# Designing a helical minibinder against Dps

The target was the DNA starvation/stationary phase protection protein Dps from a Dehalococcoidia bacterium.

Target sequence: MVTKTEILTAPVGALAAGRRAEIIAELNTNLAYLTDLHVSAKQAHWNVHGPNFVGLHGLFDTITFAARDYADLVAERVLALRGTAHGTIADVASMEEIRPFPTDEHGWEELTRAVRDRLITAAERMRLSATSTDDEQVTQDIYIEVIRGLEKWAWMLEAHLS

Starting binder sequence: GDDDSWAEALAELRDDFIARYERKYNERRRRRRNGGGDDDDDLDDDELFEIFMEVMEELDDEWDRAWDRMAEREFGRRRRRRSS

Here is the predicted structure of the unmutated complex.
């Protein structure tokens, strides 16, 4: 297992400076998607009604904490590459590609779909990032680990939508 | 053909999930009826969630093994195994 210390301290000297900047920018884009997922899952956690309330209430909150942890991994890699992490609400709001979450929704099925869709979108974007990062394997390994989590949560939510 | 083995693995895991869930659901309903307290044919939300989590826990290793095979194919040997 790669430890958090190994992730944060892995050498950066093999990367050209321009390539390092590209990797940092991609990490920050993924950080924004994870930050959005975090707040969206929490919104769903607060507002869910209907059958399976206890199960989904707990599951959405678990996803909220997982998204925060994934964001930490990504942000800390930005810092290890000597970049600046950008994960404020304003940074997330500036991302035009992130669609609005249904903030007035209380229905369990609609909220489950909305959170599942965000998990899948974040995972699909991060798969593209991982595929394009063969030249920096520590960052790629972080992406693969986060994708595993995102897709497992999406699969769990999909099981509710049967 | 079917070149997307990950989609196949997820479908098989879903089928396995459904089968396990139905067995546990039916077993718990049978116990309620045998216990004589059948005022309601269905289990409550807490019981349904318990079954869900039990099945997810039972499938956790299988899910991770399927993931590891997909990740090796798609990303090469970049994954790491967490020691238990």
């Amino acid at each position: 297992m790669v430890t958090k210390t190994e992730i944060l301290t892995a050498p950066v000297g093999a990367l050209a400076a321009g390539r390092r900047a590209e990797i940092i920018a991609e990490l920050n884009t993924n950080l924004a998607y994870l930050t959005d997922l975090h707040v969206s899952a929490k919104q769903a956690h607060w507002n869910v009604h209907g059958p399976n309330f206890v199960g989904l209430h707990g599951l959405f909150d678990t996803i909220t904490f997982a998204a925060r942890d994934y964001a930490d991994l990504v942000a800390e890699r930005v810092l290890a590459l000597r970049g600046t992490a950008h994960g404020t609400i304003a940074d997330v709001a500036s991302m035009e590609e992130i669609r609005p979450f249904p903030t007035d929704e209380h229905g369990w099925e609609e909220l489950t779909r909305a959170v599942r869709d965000r998990l899948i979108t974040a995972a699909e974007r991060m798969r593209l990032s991982a595929t394009s990062t063969d030249d920096e394997q520590v960052t790629q390994d972080i992406y693969i680990e986060v994708i595993r989590g995102l897709e497992k949560w999406a699969w769990m939510l999909e099981a509710h939508l049967s | 053909g079917d070149d997307d083995s990950w989609a196949e693995a997820l479908a098989e895991l879903r089928d396995d999930f459904i089968a396990r869930y139905e067995r546990k659901y039916n077993e718990r309903r049978r116990r309620r009826r045998n216990g004589g307290g059948d005022d309601d044919d269905d289990l409550d939300d807490d019981e349904l969630f318990e079954i869900f989590m039990e099945v997810m826990e039972e499938l956790d290793d299988e899910w991770d093994r399927a993931w590891d095979r997909m990740a090796e194919r798609e990303f090469g040997r970049r994954r790491r195994r967490r020691s238990s």

The 84-residue binder laid two helices across a mostly helical site. There the target offered nonpolar side chains, including Ile144, Ile147, Trp155 and Met156, among the charges of Arg127, Arg148, Glu151 and Lys152. All structures and binding outcomes described here were computed, not measured. Each round mutated the best binder so far, called the parent sequence, and was compared with it.

## Round 1: Leu48→Tyr/Trp67→Phe

In the binder's second helix, Leu48 grazed target Asn52, while Trp67 lay against target Ile147, Arg148 and Glu151. The double mutant ranked higher and became the parent sequence. Tyr48 reached target Val54, and Phe67 exchanged Glu151 for Ile144. Both rings found nonpolar partners, a plausible benefit, although their contributions could not be separated.

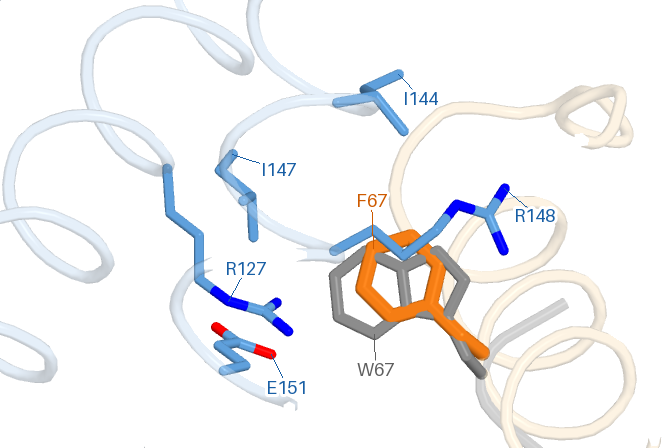
Trp67→Phe, with the old side chain in gray, the new one in orange, and target residues including Ile144, Ile147 and Arg148 in blue. Throughout, dashed lines are the polar contacts of just the one model drawn; some don't hold up in repeat predictions, and the text doesn't count them.

## Round 2: Leu13→Ile/Arg79→Phe

Leu13, in the binder's first helix, rested on target Trp155, and Arg79, in the tail, on target Ile144. This pair ranked lower and was discarded. Both replacements kept those partners, but binder Leu10 lost its packing and backbone hydrogen bond to Trp155. Isoleucine branches close to the backbone and may have fitted the helix poorly, though either mutation could have been responsible.

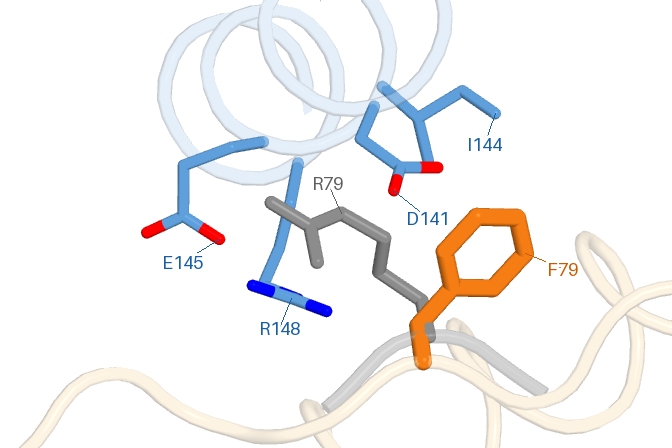
Arg79→Phe near target Asp141, Ile144, Glu145 and Arg148.

## Round 3: Phe75→Trp

At the end of the binder's second helix, Phe75 touched target Ala130 and Ile144. Tryptophan ranked higher and was carried forward. It kept both contacts, added target Arg127, Thr131 and Ile147, and hydrogen-bonded to Thr131. The larger ring, with its NH donor, apparently suited this partly polar patch well enough to outweigh losing the salt bridge from binder Glu74 to Arg127.

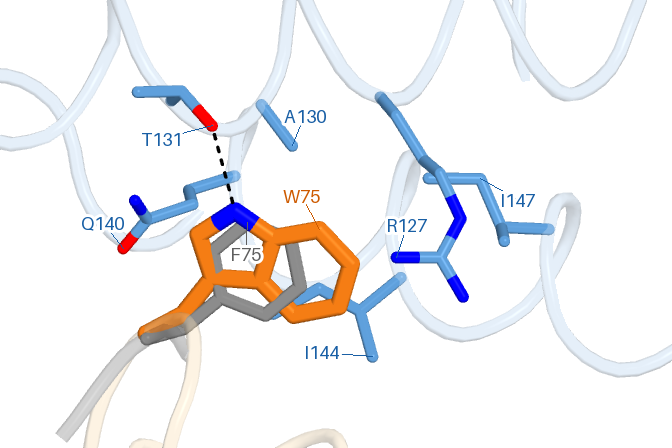
Phe75→Trp among target Arg127, Ala130, Thr131, Ile144 and Ile147.

## Round 4: Asp45→Leu/Asp64→Tyr

Two aspartates in the binder's second helix were replaced: Asp45 touched target Phe53, and Asp64 formed salt bridges with target Arg148 and Lys152. The result ranked far lower and was dropped. Leu45 met target Val54. Tyr64 packed against both basic residues and hydrogen-bonded to Lys152, but could not balance their charge, and binder Asp68 also lost its bridge to Arg148. Lost charge pairing was the likely cost, although Leu45 may have contributed.

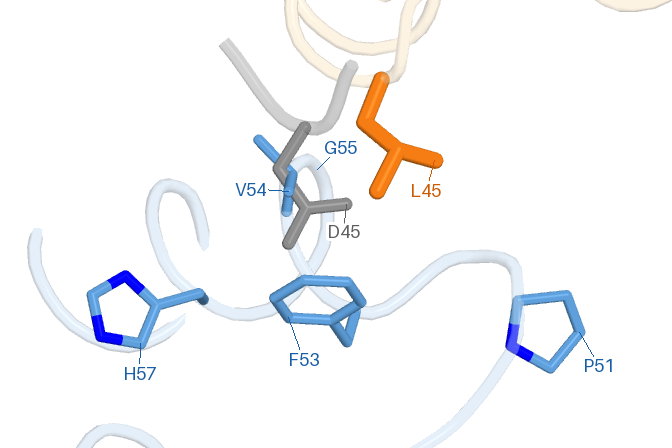
Asp45→Leu beside target Pro51, Phe53 and Val54.

## Round 5: Arg79→Lys

By this stage, Arg79 in the binder's tail had no lasting contact with the target. Lysine ranked about the same, so the parent sequence stayed. It also found no partner, as might be expected from exchanging one flexible, positive side chain for another outside the interface.

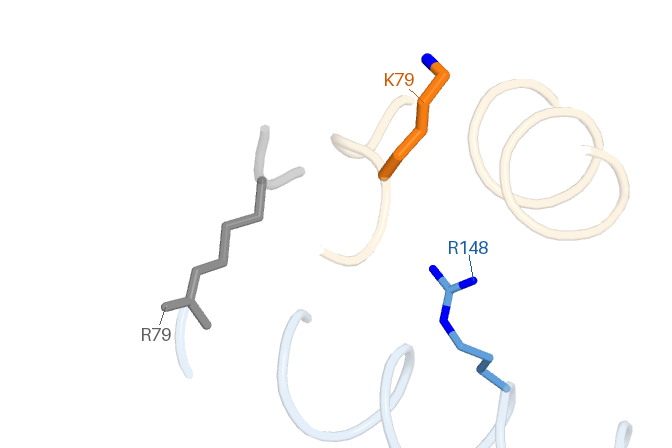
Arg79→Lys and target Arg148, with the old binder superimposed on the new pose.

## Round 6: Phe17→Tyr/Ala71→Val

Phe17, in the binder's first helix, contacted target Trp155, Met156 and Ala159, while Ala71, in the second, only brushed target Ile144. The ranking hardly moved, and neither mutation was kept. Val71 packed against Ile144, but Tyr17 retained only Ala159, and binder Leu10 let go of Trp155. Gains and losses may have cancelled.

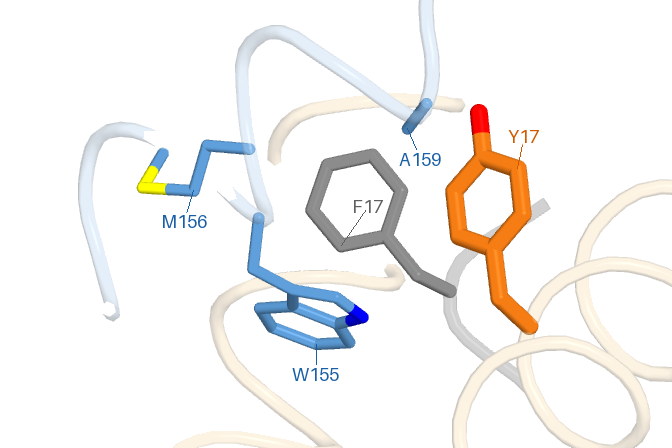
Phe17→Tyr with target Trp155, Met156 and Ala159.

## Round 7: Leu13→Phe

Binder Leu13 still sat against target Trp155. With phenylalanine in its place, the design ranked lower and was set aside. Phe13 touched the same ring, but binder Leu10 lost Trp155 and binder Phe17 lost target Met156. Together with round 2, this suggested a preference for leucine's shape. The Leu10 loss alone was no explanation, since round 6 had tolerated it.

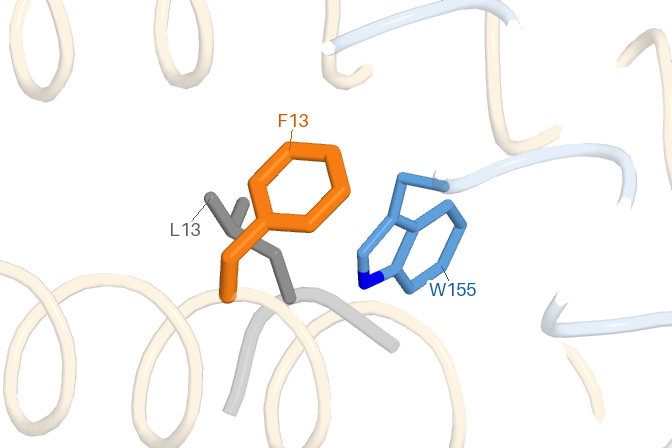
Leu13→Phe against target Trp155.

## Round 8: Trp6→Tyr/Phe17→Tyr/Phe52→Met/Trp63→Phe

In the binder's first helix, Trp6 skimmed target Arg127 and Glu151, and Phe17 touched target Trp155, Met156 and Ala159. In the second, Phe52 contacted target Leu59, Met156 and His160, while Trp63 spanned target Arg148, Glu151, Lys152 and Trp155. The combination ranked higher and replaced the parent sequence.

Tyr6 hydrogen-bonded to Glu151. Tyr17 kept the old contacts and added a hydrogen bond to His160, which it had not made in round 6. Met52 extended its predecessor's reach to target Gly55 and Leu56, and Phe63 gave up only Arg148. Hydroxyls at polar edges and a flexible chain in a nonpolar patch probably improved the fit, but no single mutation could be credited.

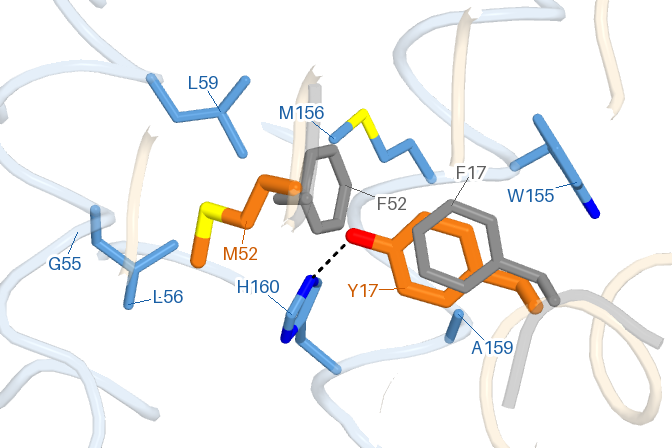
Phe52→Met and Phe17→Tyr with target Gly55, Leu56, Leu59, Trp155, Met156 and His160.

## Round 9: Asp60→Gln

Midway along the binder's second helix, Asp60 formed a salt bridge with target Lys152. The neutral replacement ranked level with the parent sequence and was not adopted. Gln60 made little contact with the lysine, and binder Asp64 lost its bridge to it too. Pairing with Lys152 thus seemed dispensable, pointing to Arg148 as the more important partner lost in round 4.

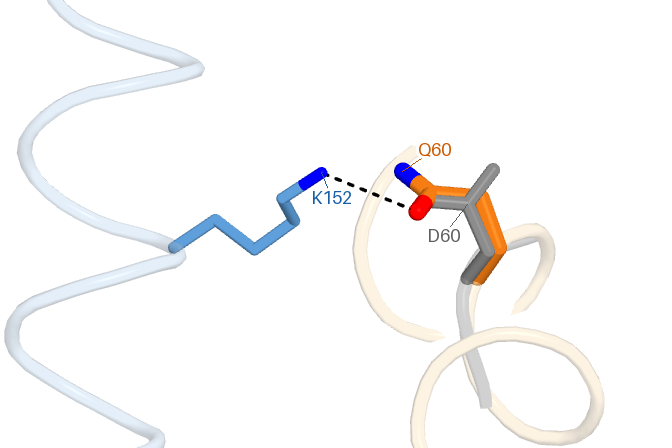
Asp60→Gln beside target Lys152.

## Round 10: Met56→Leu/Ala71→Val

Met56, in the binder's second helix, lay against target Lys152, Trp153 and Met156, while Ala71 had only a slight contact with target Ile144. Changing both produced a design that ranked lower and was rejected. Leu56 lost Lys152, Val71 packed on Ile144, and the binder shifted. Its Tyr6 lost the hydrogen bond to target Glu151, and its Arg14 left target Glu158 and Ala159. This displacement of the first helix may have caused the decline.

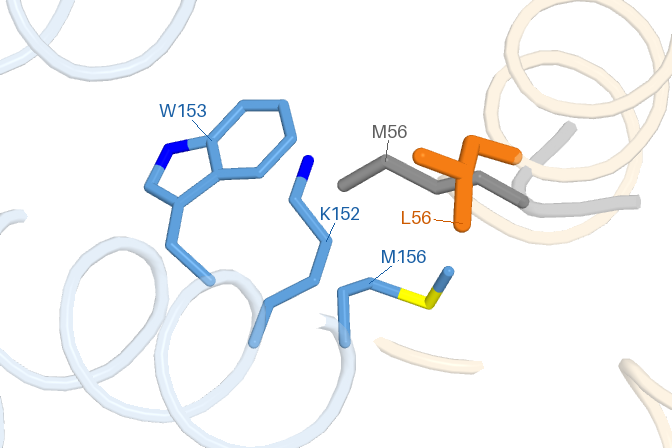
Met56→Leu with target Lys152, Trp153 and Met156.

## Round 11: Leu59→Lys

The binder's own Leu59, in its second helix, leaned on target Trp155. Lysine ranked lower, leaving the parent sequence unchanged. It still touched the ring, but binder Arg14 no longer did. A charged side chain was probably a poorer cover for this aromatic surface, and it may have repelled the arginine.

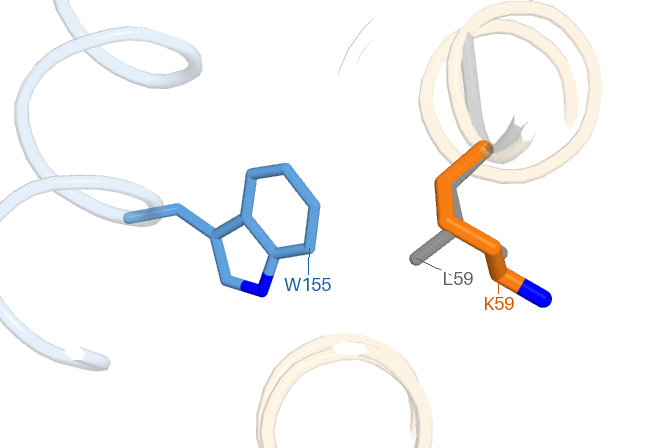
Leu59→Lys against target Trp155.

## Round 12: Met56→Leu/Asp60→Gln

Binder Met56 contacted target Lys152, Trp153 and Met156, and binder Asp60 paired with Lys152. The double mutant ranked neither higher nor lower and was not retained. Leu56 preserved all three contacts, while both salt bridges to Lys152 disappeared, as in round 9. Leucine therefore seemed acceptable here, which cast suspicion on Val71 in round 10.

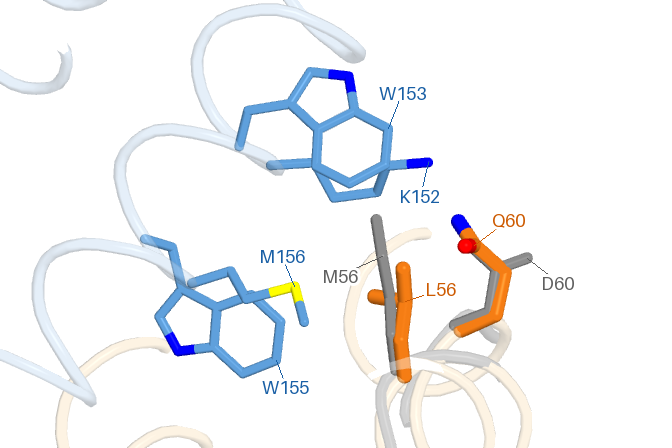
Met56→Leu and Asp60→Gln near target Lys152, Trp153, Trp155 and Met156.

## Round 13: Tyr21→Asn/Asp60→Asn/Phe67→Asp/Ala71→Phe

Binder Tyr21, in the first helix, touched target His160, and Asp60 bridged to target Lys152. Binder Phe67 covered target Ile144, Ile147 and Arg148, with Ala71 just reaching Ile144. This variant ranked far lower and was abandoned.

Asn21 lost its contact, Asn60 kept a hydrogen bond to Lys152, and Asp67 scarcely reached Arg148. Phe71 took over the vacated patch and added target Arg127, evidently without making up the loss. Placing a carboxylate beside two isoleucines was a likely cause, but it was not tested alone.

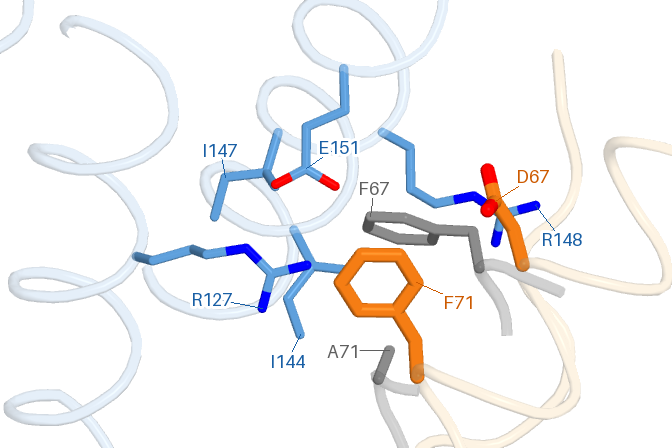
Ala71→Phe and Phe67→Asp with target Arg127, Ile144, Ile147 and Arg148.

## Round 14: Glu12→Ala/Ala71→Val

Glu12, in the binder's first helix, had no persistent target partner, and Ala71 lay at the edge of target Ile144. The pair ranked lower and was not kept. Ala12 made no contact either, while Val71 pressed on Ile144 and the binder shifted as in round 10, losing the same first-helix contacts. Valine, common to both rounds, probably wedged this parent sequence out of position, although an earlier one had accommodated it in round 6.

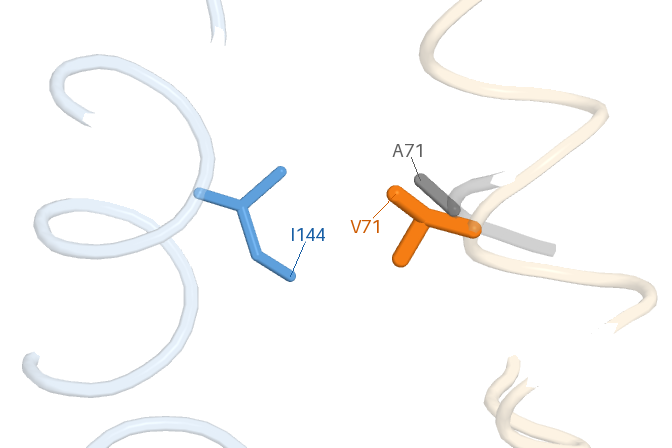
Ala71→Val beside target Ile144.

## Round 15: Tyr25→Glu

Tyr25, in the binder's first helix, made no steady contact with the target. Glutamate left the ranking essentially unchanged, and the parent sequence stood. The new side chain also stayed clear of the target, which probably explained why such a different chemistry was tolerated.

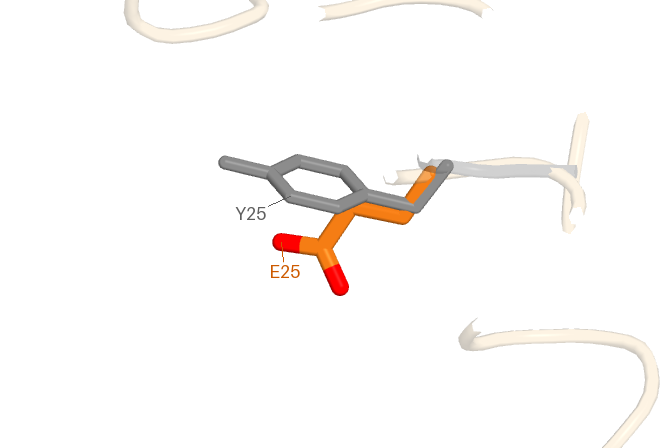
Tyr25→Glu, with no target residue close enough to be drawn.

## The resulting design

The best design came from round 8 and carried Trp6→Tyr/Phe17→Tyr/Leu48→Tyr/Phe52→Met/Trp63→Phe/Trp67→Phe/Phe75→Trp. It ranked far higher than the starting binder, and its interface was predicted with confidence.

Final binder sequence: GDDDSYAEALAELRDDYIARYERKYNERRRRRRNGGGDDDDDLDDDEYFEIMMEVMEELDDEFDRAFDRMAEREWGRRRRRRSS

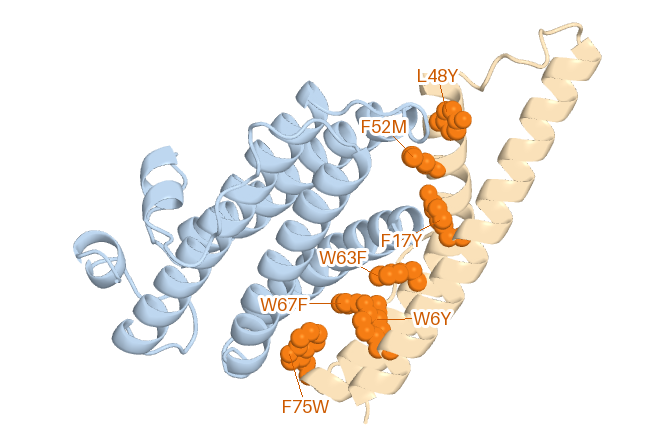
The whole final complex, with the target in pale blue, the binder in pale orange, and side chains that differ from the start as orange spheres.

## What the target wants from a binder

The predictions favored closely fitted nonpolar side chains with polar groups at their edges. Around target Trp155 and Met156, these were binder Leu13, Tyr17, Met52, Leu59 and Phe63, with methionine or leucine at 56. Around target Ile144 and Ile147, they were Phe67 and Trp75, the latter being the only gain traced to a single mutation. Binder Tyr48 covered target Val54, while Tyr6, Tyr17 and Trp75 hydrogen-bonded to target Glu151, His160 and Thr131, respectively.

The predictions also favored keeping binder Asp64 and Asp68 opposite target Arg148, whereas the charge at binder position 60 appeared optional and positions 25 and 79 tolerated the single substitutions tried. They argued against phenylalanine at binder position 13 and lysine at 59 and, less conclusively, against isoleucine at 13, an acid at 67 or a side chain larger than alanine at 71.